The target is a Fis family transcriptional regulator from a Gammaproteobacteria bacterium.

Target sequence: MARRRNKHLGSSFDEFLQTEGLYEEVTALAWKRVLSWEVAEAMKKEGISKSEMAKRMGTSRSQLERLLDPKNPNILLETVQKAAAAVGKRLTIGLTDAPRAA

Starting nanobody (VHH), numbered sequentially along the chain: QVQLQESGGGLVQPGGSLRLSCAASGRTVSASLSGWFRQAPGKGREFVASILWRGGETDYTDSVKGRFTISRDNAKNTMYLQMNNLKPEDTATYYCARLIVRMSDTEMSLNVHWGQGTQVTVSS

Computed backbone of the complex, before any changes:
């Protein structure tokens, strides 16, 4: 499993995408839509309300709403980890070497 | 392991066209955002186009709008970039990339995969 799985937990989702060379403001919003959708689908599949989710995460309702808002890329990966744990899953972050620029 | 392989690059005259392909092999992925990036000699990597695998919404950098079209074929797990009216400033190595979000019974994973790159050269 990824040996550096925790290096990004304190960084924002924006910073993660910048580190991977994937960031453009428009692209960051598109990536955030995927993340928000996956968390919302996990909540739906497990029958977890937003109120119960925030409680499980130990976070505010507003932090949860930011995670679930596909138009807001300003979220910490630590918050994503808490969401994964709240639906009974472990967050893993997999990185491959990016091609090198000549 | 997901592997991405680009093809379709080459040498073309200004005004010409090329179609790049990015085939993904390995295990089936559930949710992804796919895109094309390019890197010219001596410059940083820049975003070109992206497509949401689910739903098909696309996005483009301003300099390629109206000339490039990104698309996908879900059955072949392949993404395409149709490049028309090519200009010398489009000369670059083109890379495909995927962000894969996986949800299993025990894990949520975020994985970024890059292709090897394919050269596009626009020269008279």
């Amino acid at each position: 499993m990824a040996r550096r799985r925790n290096k990004h937990l304190g960084s924002s989702f924006d910073e993660f995408l910048q580190t991977e060379g994937l960031y453009e403001e428009v692209t960051a919003l598109a990536w955030k839509r995927v993340l928000s959708w996956e968390v919302a689908e996990a909540m739906k599949k497990e029958g977890i309300s937003k109120s119960e989710m925030a409680k499980r995460m130990g976070t505010s309702r507003s932090q949860l709403e930011r995670l679930l808002d596909p138009k807001n890329p300003n979220i910490l990966l630590e918050t994503v980890q808490k969401a994964a744990a709240a639906v009974g899953k472990r967050l893993t972050i997999g990185l491959t070497d990016a091609p090198r620029a000549a | 392991q997901v592997q991405l392989q680009e093809s379709g690059g080459g040498l073309v005259q200004p005004g010409g066209s090329l179609r790049l392909s990015c085939a993904a092999s390995g295990r089936t992925v559930s949710a992804s955002l796919s895109g094309w990036f390019r890197q010219a000699p001596g410059k940083g990597r820049e975003f070109v186009a992206s497509i949401l695998w689910r739903g098909g919404e696309t996005d483009y950098t301003d300099s390629v709008k109206g000339r490039f079209t990104i698309s996908r074929d879900n059955a072949k797990n392949t993404m395409y970039l149709q490049m028309n009216n090519l200009k010398p400033e489009d000369t670059a190595t083109y890379y495909c990339a995927r962000l894969i979000v996986r949800m299993s019974d025990t894990e949520m994973s975020l994985n970024v995969h890059w292709g090897q790159g394919t050269q596009v050269t626009v020269s008279s």

Nothing here has been measured in a lab: every structure and every outcome is a computed prediction.

The first step makes A31R+L52V+T106R+L110V across the binder's three CDRs. The starting design has no reliable placement on the target, so the old residues have no known partners. With these mutations, the complex is predicted to form less readily. The variant cannot be placed either, so contacts offer no explanation, and the starting design stays.

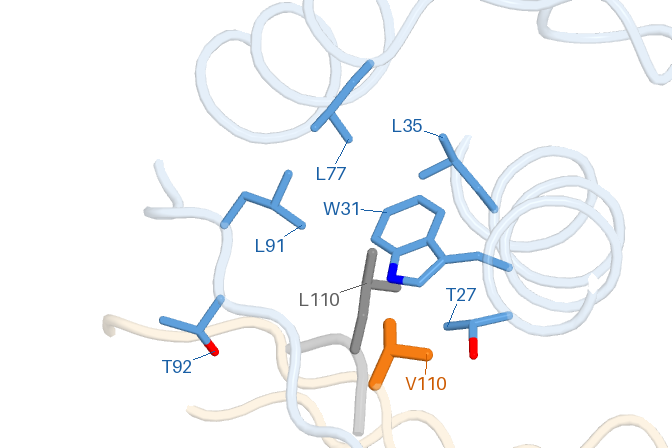
Binder mutation L110V is shown with target W31, L35, L91 and T92, with the old side chain gray, the new one orange and target residues blue. The close-ups each come from a single predicted structure, whose polar contacts are dashed; the text counts only contacts that most of the models share.

S32G+L33I changes two CDR1 neighbours, again with no known partners. As a result, predicted affinity decreases, and the pair is dropped. No clear binding mode emerges. Glycine may loosen the loop, but its effect cannot be separated from that of the isoleucine.

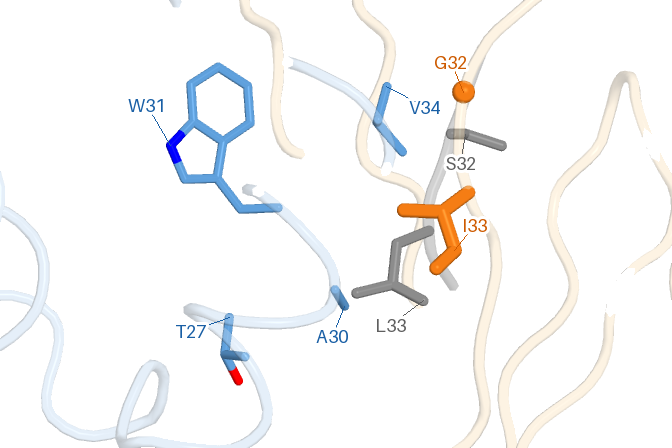
Binder mutations L33I and S32G are shown with target T27, A30, W31 and V34.

V101I+D105S+L110I alters three CDR3 residues of the still unplaced binder. The computed consequence for complex formation is a gain, and this becomes the best design so far. The binder now has a defined position. Its I101 rests against target V34, L35 and E38, while its S105 only grazes target G88 and K89. Binder I110 lies against target L91 and forms backbone hydrogen bonds with T92 and G94 of the same strand. Isoleucine favors extended backbones and may help CDR3 pair with that strand, though no mutation is tested alone.

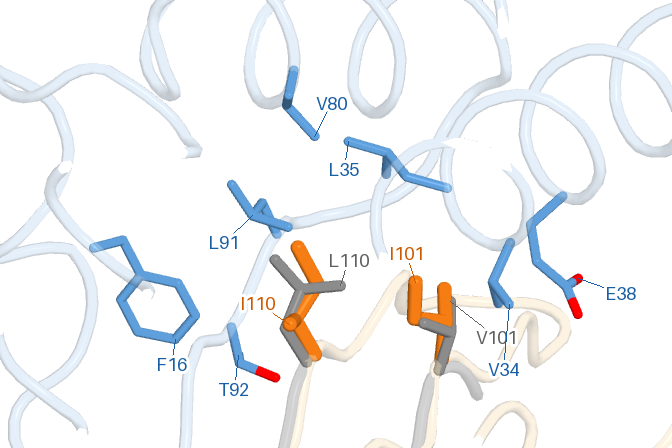
Binder mutations L110I and V101I are shown with target V34, L35, E38, L91 and T92.

Next comes L33I+A97I+I110P+H113N. Binder L33 sits against target A30 and W31, A97 brushes target L22, I110 pairs with the strand, and H113 meets target T96. If the binder takes these mutations, the complex is expected to form less readily, so they are not kept. Its placement becomes uncertain. Proline is a plausible cause, since it lacks the amide hydrogen used in strand pairing.

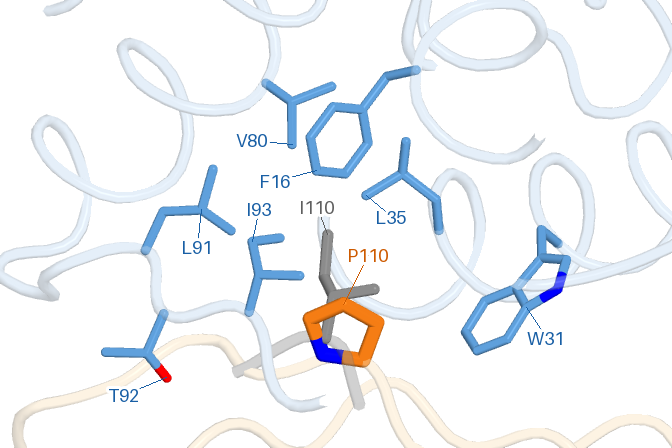
Binder mutation I110P is shown with target W31, L91, T92 and I93.

In L99I+T106W+N111L, binder L99 starts against target W31, T106 shares a backbone hydrogen bond with target R90, and N111 just reaches target G94. Modelled affinity decreases as a result, and the set is dropped. There is no dependable complex to inspect. Altered packing at target W31 or the bulk of the new tryptophan could be responsible.

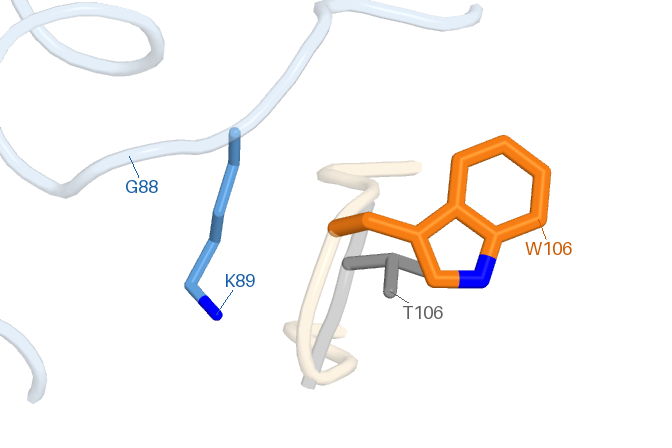
Binder mutation T106W is shown with target G88 and K89.

The next step is L52I+S104T+N111L+V112L. Binder L52 skims target A30, R33 and V34, S104 makes a backbone hydrogen bond to target K89, and N111 grazes target G94. Binder V112 contacts target F16, L22 and L95 and pairs with the backbone of target G94 and T96. The predicted effect on complex formation is a gain, and all four carry forward.

Binder I52 now presses on target V34 and L111 on target G94, while T104 keeps the backbone bond. Binder L112 preserves the pairing, adds a hydrogen bond to target T96, and lies against target E20, L22 and L95. Elsewhere, binder F47 gains contact with target V26 and binder S32 eases off target V34. Better nonpolar fit around an intact strand pairing probably accounts for the group's effect.

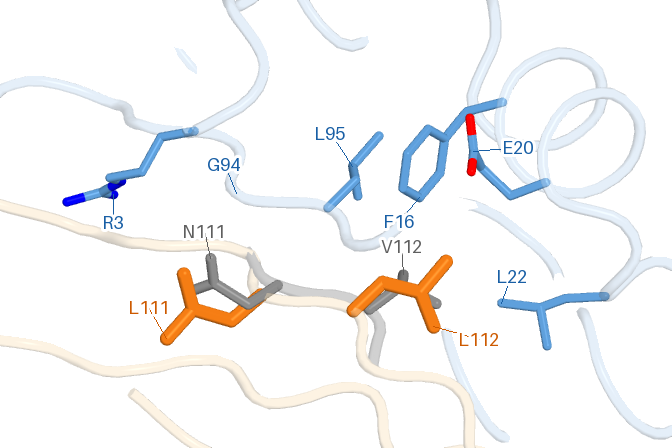
Binder mutations V112L and N111L are shown with target F16, E20, L22, G94 and L95.

R54G removes a CDR2 side chain that lies against target W37. If the binder undergoes this mutation, the complex is predicted to form far less readily, so the arginine stays. The variant has no settled position. Arginine can lay its chain and charged group across an indole ring, and losing that contact, perhaps along with loop rigidity, is the likely cost.

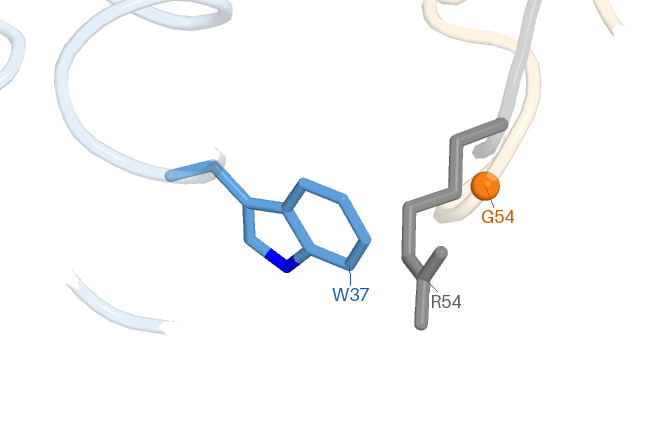
Binder mutation R54G is shown with target W37.

T104D+M108W+L112T runs along CDR3. Binder T104 bonds to target K89, and L112 contacts target E20, L22 and L95. Binder M108 nestles among target V80, A84 and L91 while pairing with target R90 and T92. As a result of these mutations, predicted affinity falls sharply, and none is kept. The binding mode is no longer clear. Tryptophan may overfill the space that flexible methionine fits, and threonine offers less nonpolar surface than leucine.

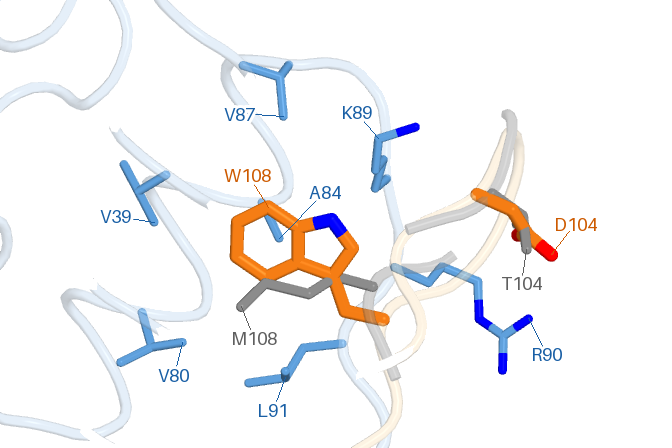
Binder mutations M108W and T104D are shown with target V80, A84, K89, R90 and L91.

L99W+L112G replaces two binder leucines, one against target W31 and the other against target E20, L22 and L95. The computed consequence for complex formation is a large loss, so both leucines remain. The variant cannot be placed reliably. Crowding at binder position 99, an emptied site at 112, or both could explain it.

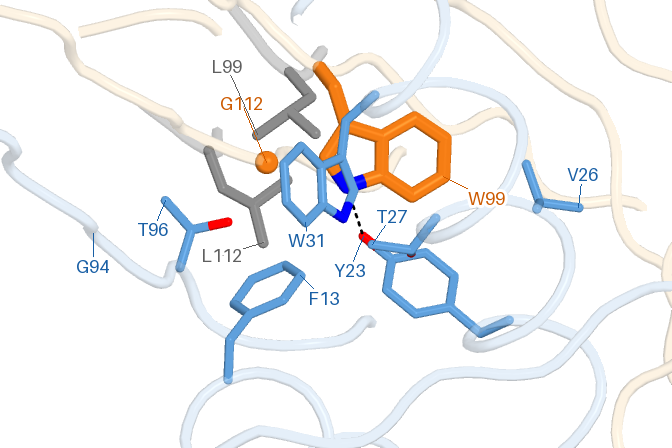
Binder mutations L112G and L99W are shown with target T27, W31, G94 and T96.

In I52F+R98K+S109R+L111V, binder I52 starts against target V34 and L111 against target G94. Binder S109 lightly touches target T92, and binder R98 has no consistent partner on the target. With these changes, the complex is expected to form much less readily, and they are discarded. No trustworthy arrangement remains. A ring at binder position 52 may be too large beside the target helix, although the other mutations could contribute.

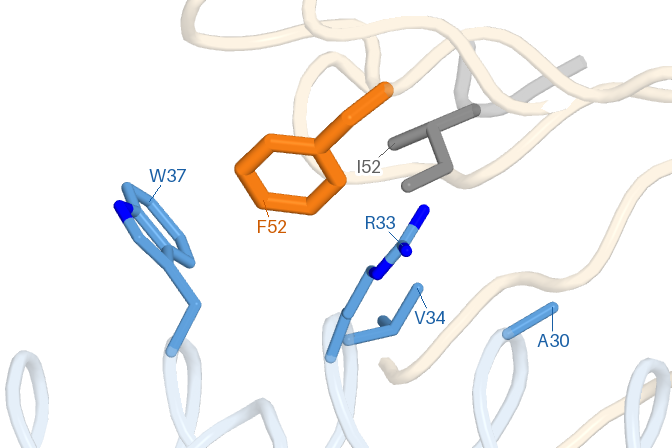
Binder mutation I52F is shown with target A30, R33, V34 and W37.

A31Q+L112F enlarges binder A31, which touches target E38, and binder L112, beside target E20, L22 and L95. As a result, modelled affinity decreases, and the best design so far is unchanged. Binder F112 keeps the backbone bonds and reaches target F13, F16, L17, L22 and L95, while Q31 makes no lasting contact. The lost contacts with target E38 and E20 may matter, or the ring may fit less comfortably despite its reach.

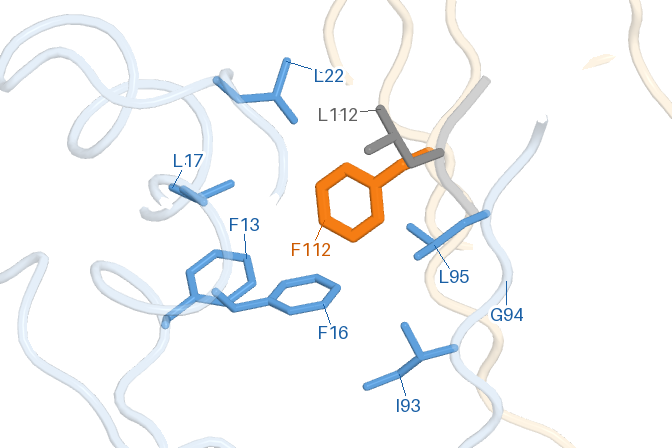
Binder mutation L112F is shown with target F13, F16, L17, L22 and L95.

A31Y+E57Q+E107G+S109Q involves the salt bridges from binder E57 to target R33 and from binder E107 to target R90. Binder A31 touches target E38, and S109 grazes target T92. The predicted effect on complex formation is a large loss, and the set is dropped. The binder's position becomes unclear. Removing the charged partners of both arginines is a likely contributor, though neither is isolated.

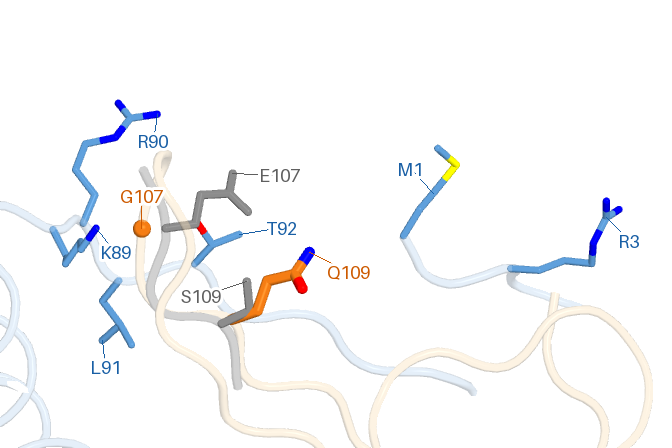
Binder mutations E107G and S109Q are shown with target K89, R90, L91 and T92.

S32Y changes a binder serine that only brushes target V34. If the binder takes this mutation, the complex is predicted to form less readily, so it is not kept. The tyrosine lies against target V34 and E38 and hydrogen-bonds to the latter. Binder M103 also gains contact with target A42, and E107 with target T92. However, binder F47 leaves target V26, I52 leaves target V34, and E107 loses its salt bridge to target R90. The ring seems to win local contacts by shifting the rest of the interface.

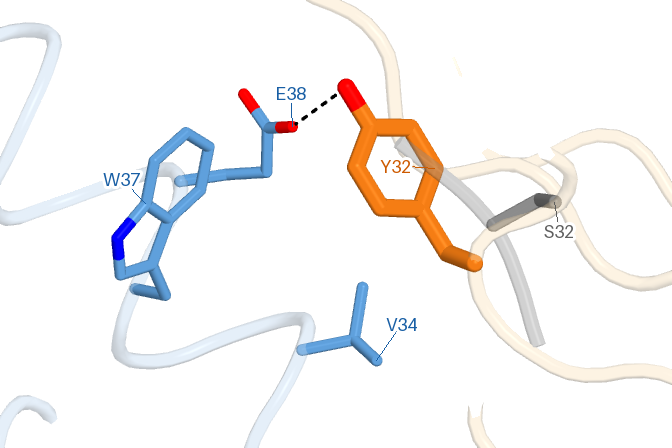
Binder mutation S32Y is shown with target V34, W37 and E38.

S32W+E107D+L112Y changes the same serine near target V34, the glutamate paired with target R90, and the leucine beside target L22 and L95. Computed affinity drops steeply as a result, and all three are set aside. No reliable complex is available to show why. The rings may crowd their sites, and the shorter aspartate may not reach the arginine.

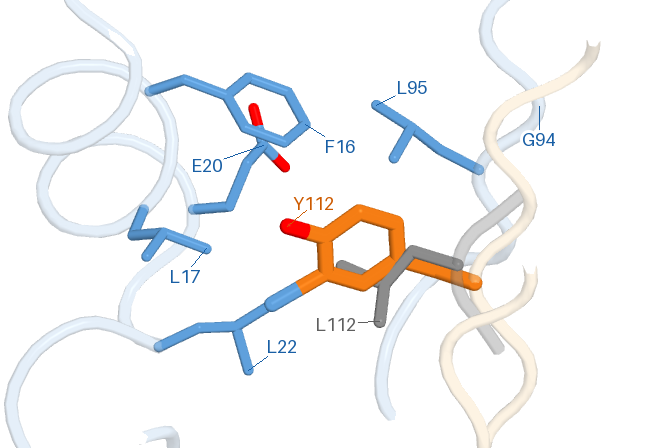
Binder mutation L112Y is shown with target F16, L17, E20, L22 and L95.

In S34L+I52Y+H113I, binder S34 has no regular target contact, I52 meets target V34, and H113 meets target T96. The modelled consequence for complex formation is a large loss, and the mutations are dropped. The variant has no convincing placement. This fits the idea that binder position 52 lacks room for a ring, but again other mutations accompany it.

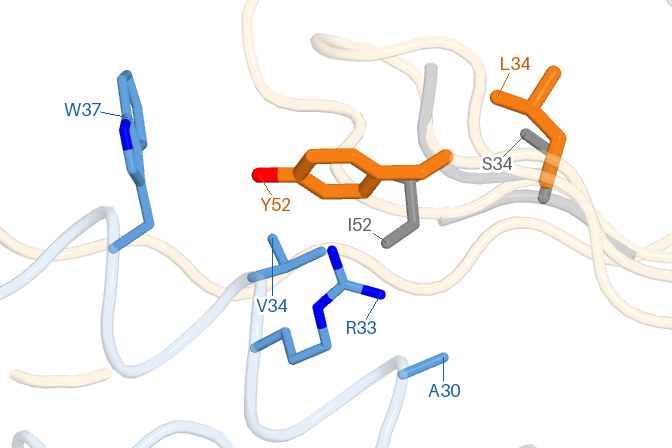
Binder mutations I52Y and S34L are shown with target A30, R33, V34 and W37, with the variant laid onto the earlier design's pose.

L33M+I52M+R54N+L99P changes residues facing one target helix. In that order, they contact target A30 and W31, then V34, W37 and W31 again. With these mutations, the complex is expected to form far less readily, and none carries forward. The binding geometry is unresolved. Losing binder R54 may be enough, as R54G suggests, and proline could also distort the base of CDR3.

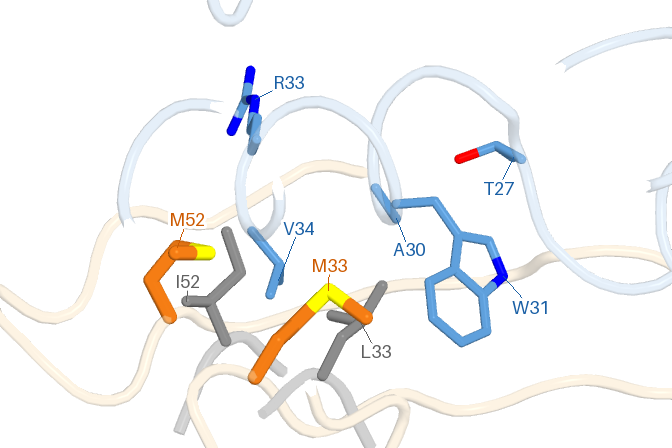
Binder mutations L33M and I52M are shown with target A30, W31, R33 and V34.

S50N lengthens a CDR2 residue with no stable target contact. As a result, predicted affinity increases, and this becomes the best design so far. Binder N50 hydrogen-bonds to target T27. Binder I101 also gains contact with target W31, and S109 forms a hydrogen bond to target T92. The amide probably spans a gap that serine cannot, helping the surrounding interface settle.

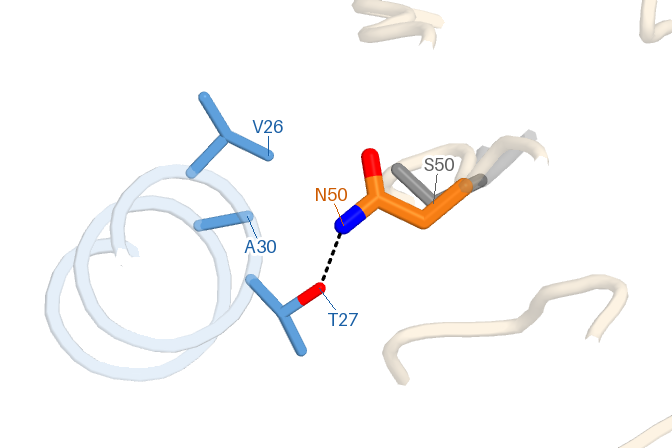
Binder mutation S50N is shown with target V26, T27 and A30.

A31S+S32N changes binder A31, against target E38, and binder S32, at the edge of target V34. The computed effect on complex formation is a gain, and both are kept. Binder S31 retains the contact with target E38 and adds a hydrogen bond to it, while N32 still only grazes target V34. The small hydroxyl group is a plausible reason, but the two mutations are not separated.

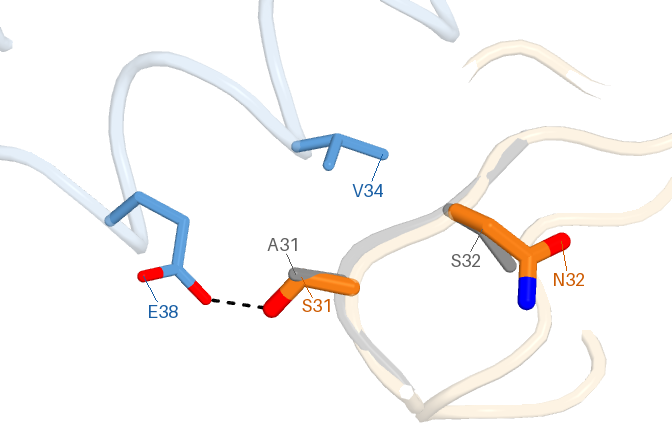
Binder mutations A31S and S32N are shown with target V34 and E38.

The best design overall carries A31S+S32N+S50N+L52I+V101I+S104T+D105S+L110I+N111L+V112L. It is predicted to bind far better than the start, with moderate confidence in the modelled interface.

Final sequence: QVQLQESGGGLVQPGGSLRLSCAASGRTVSSNLSGWFRQAPGKGREFVANIIWRGGETDYTDSVKGRFTISRDNAKNTMYLQMNNLKPEDTATYYCARLIIRMTSTEMSILLHWGQGTQVTVSS

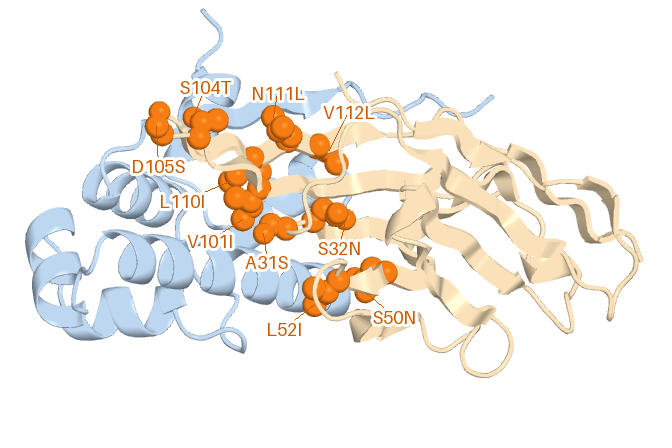
The whole final complex is shown with the target pale blue, the binder pale orange and the side chains that differ from the start as orange spheres.

The predictions favor a binder whose CDR3 runs along the target's R90 to T96 strand, pairing through the backbone at binder positions 106, 108, 110 and 112. Nonaromatic, nonpolar side chains suit this stretch: binder M108 against target A84 and L91, I110 against target W31 and L91, L111 over target G94, and L112 against target L22 and L95.

On the target helix from A30 to E38, they favor aliphatic residues at binder positions 33, 52, 99 and 101, with arginine at 54, which in the final model covers target W37 and forms a salt bridge with target E38. Glutamates at binder 57 and 107 complement target R33 and R90. Compact polar residues suit binder 31, 32 and 50, although the bond from N50 to target T27 is not evident in the final model. Binder framework residues F37, R45, F47, Y95 and W114 also contact the target, around its L22, V26 and P99, but are untested.

On the evidence of single mutations, the predictions argue against glycine at binder 54 and tyrosine at 32. Less directly, from combined mutations, they disfavor proline in the paired strand, aromatic rings at 52, 99, 108 or 112, glycine or threonine at 112, long side chains at 31, and removal of the salt-bridging glutamates.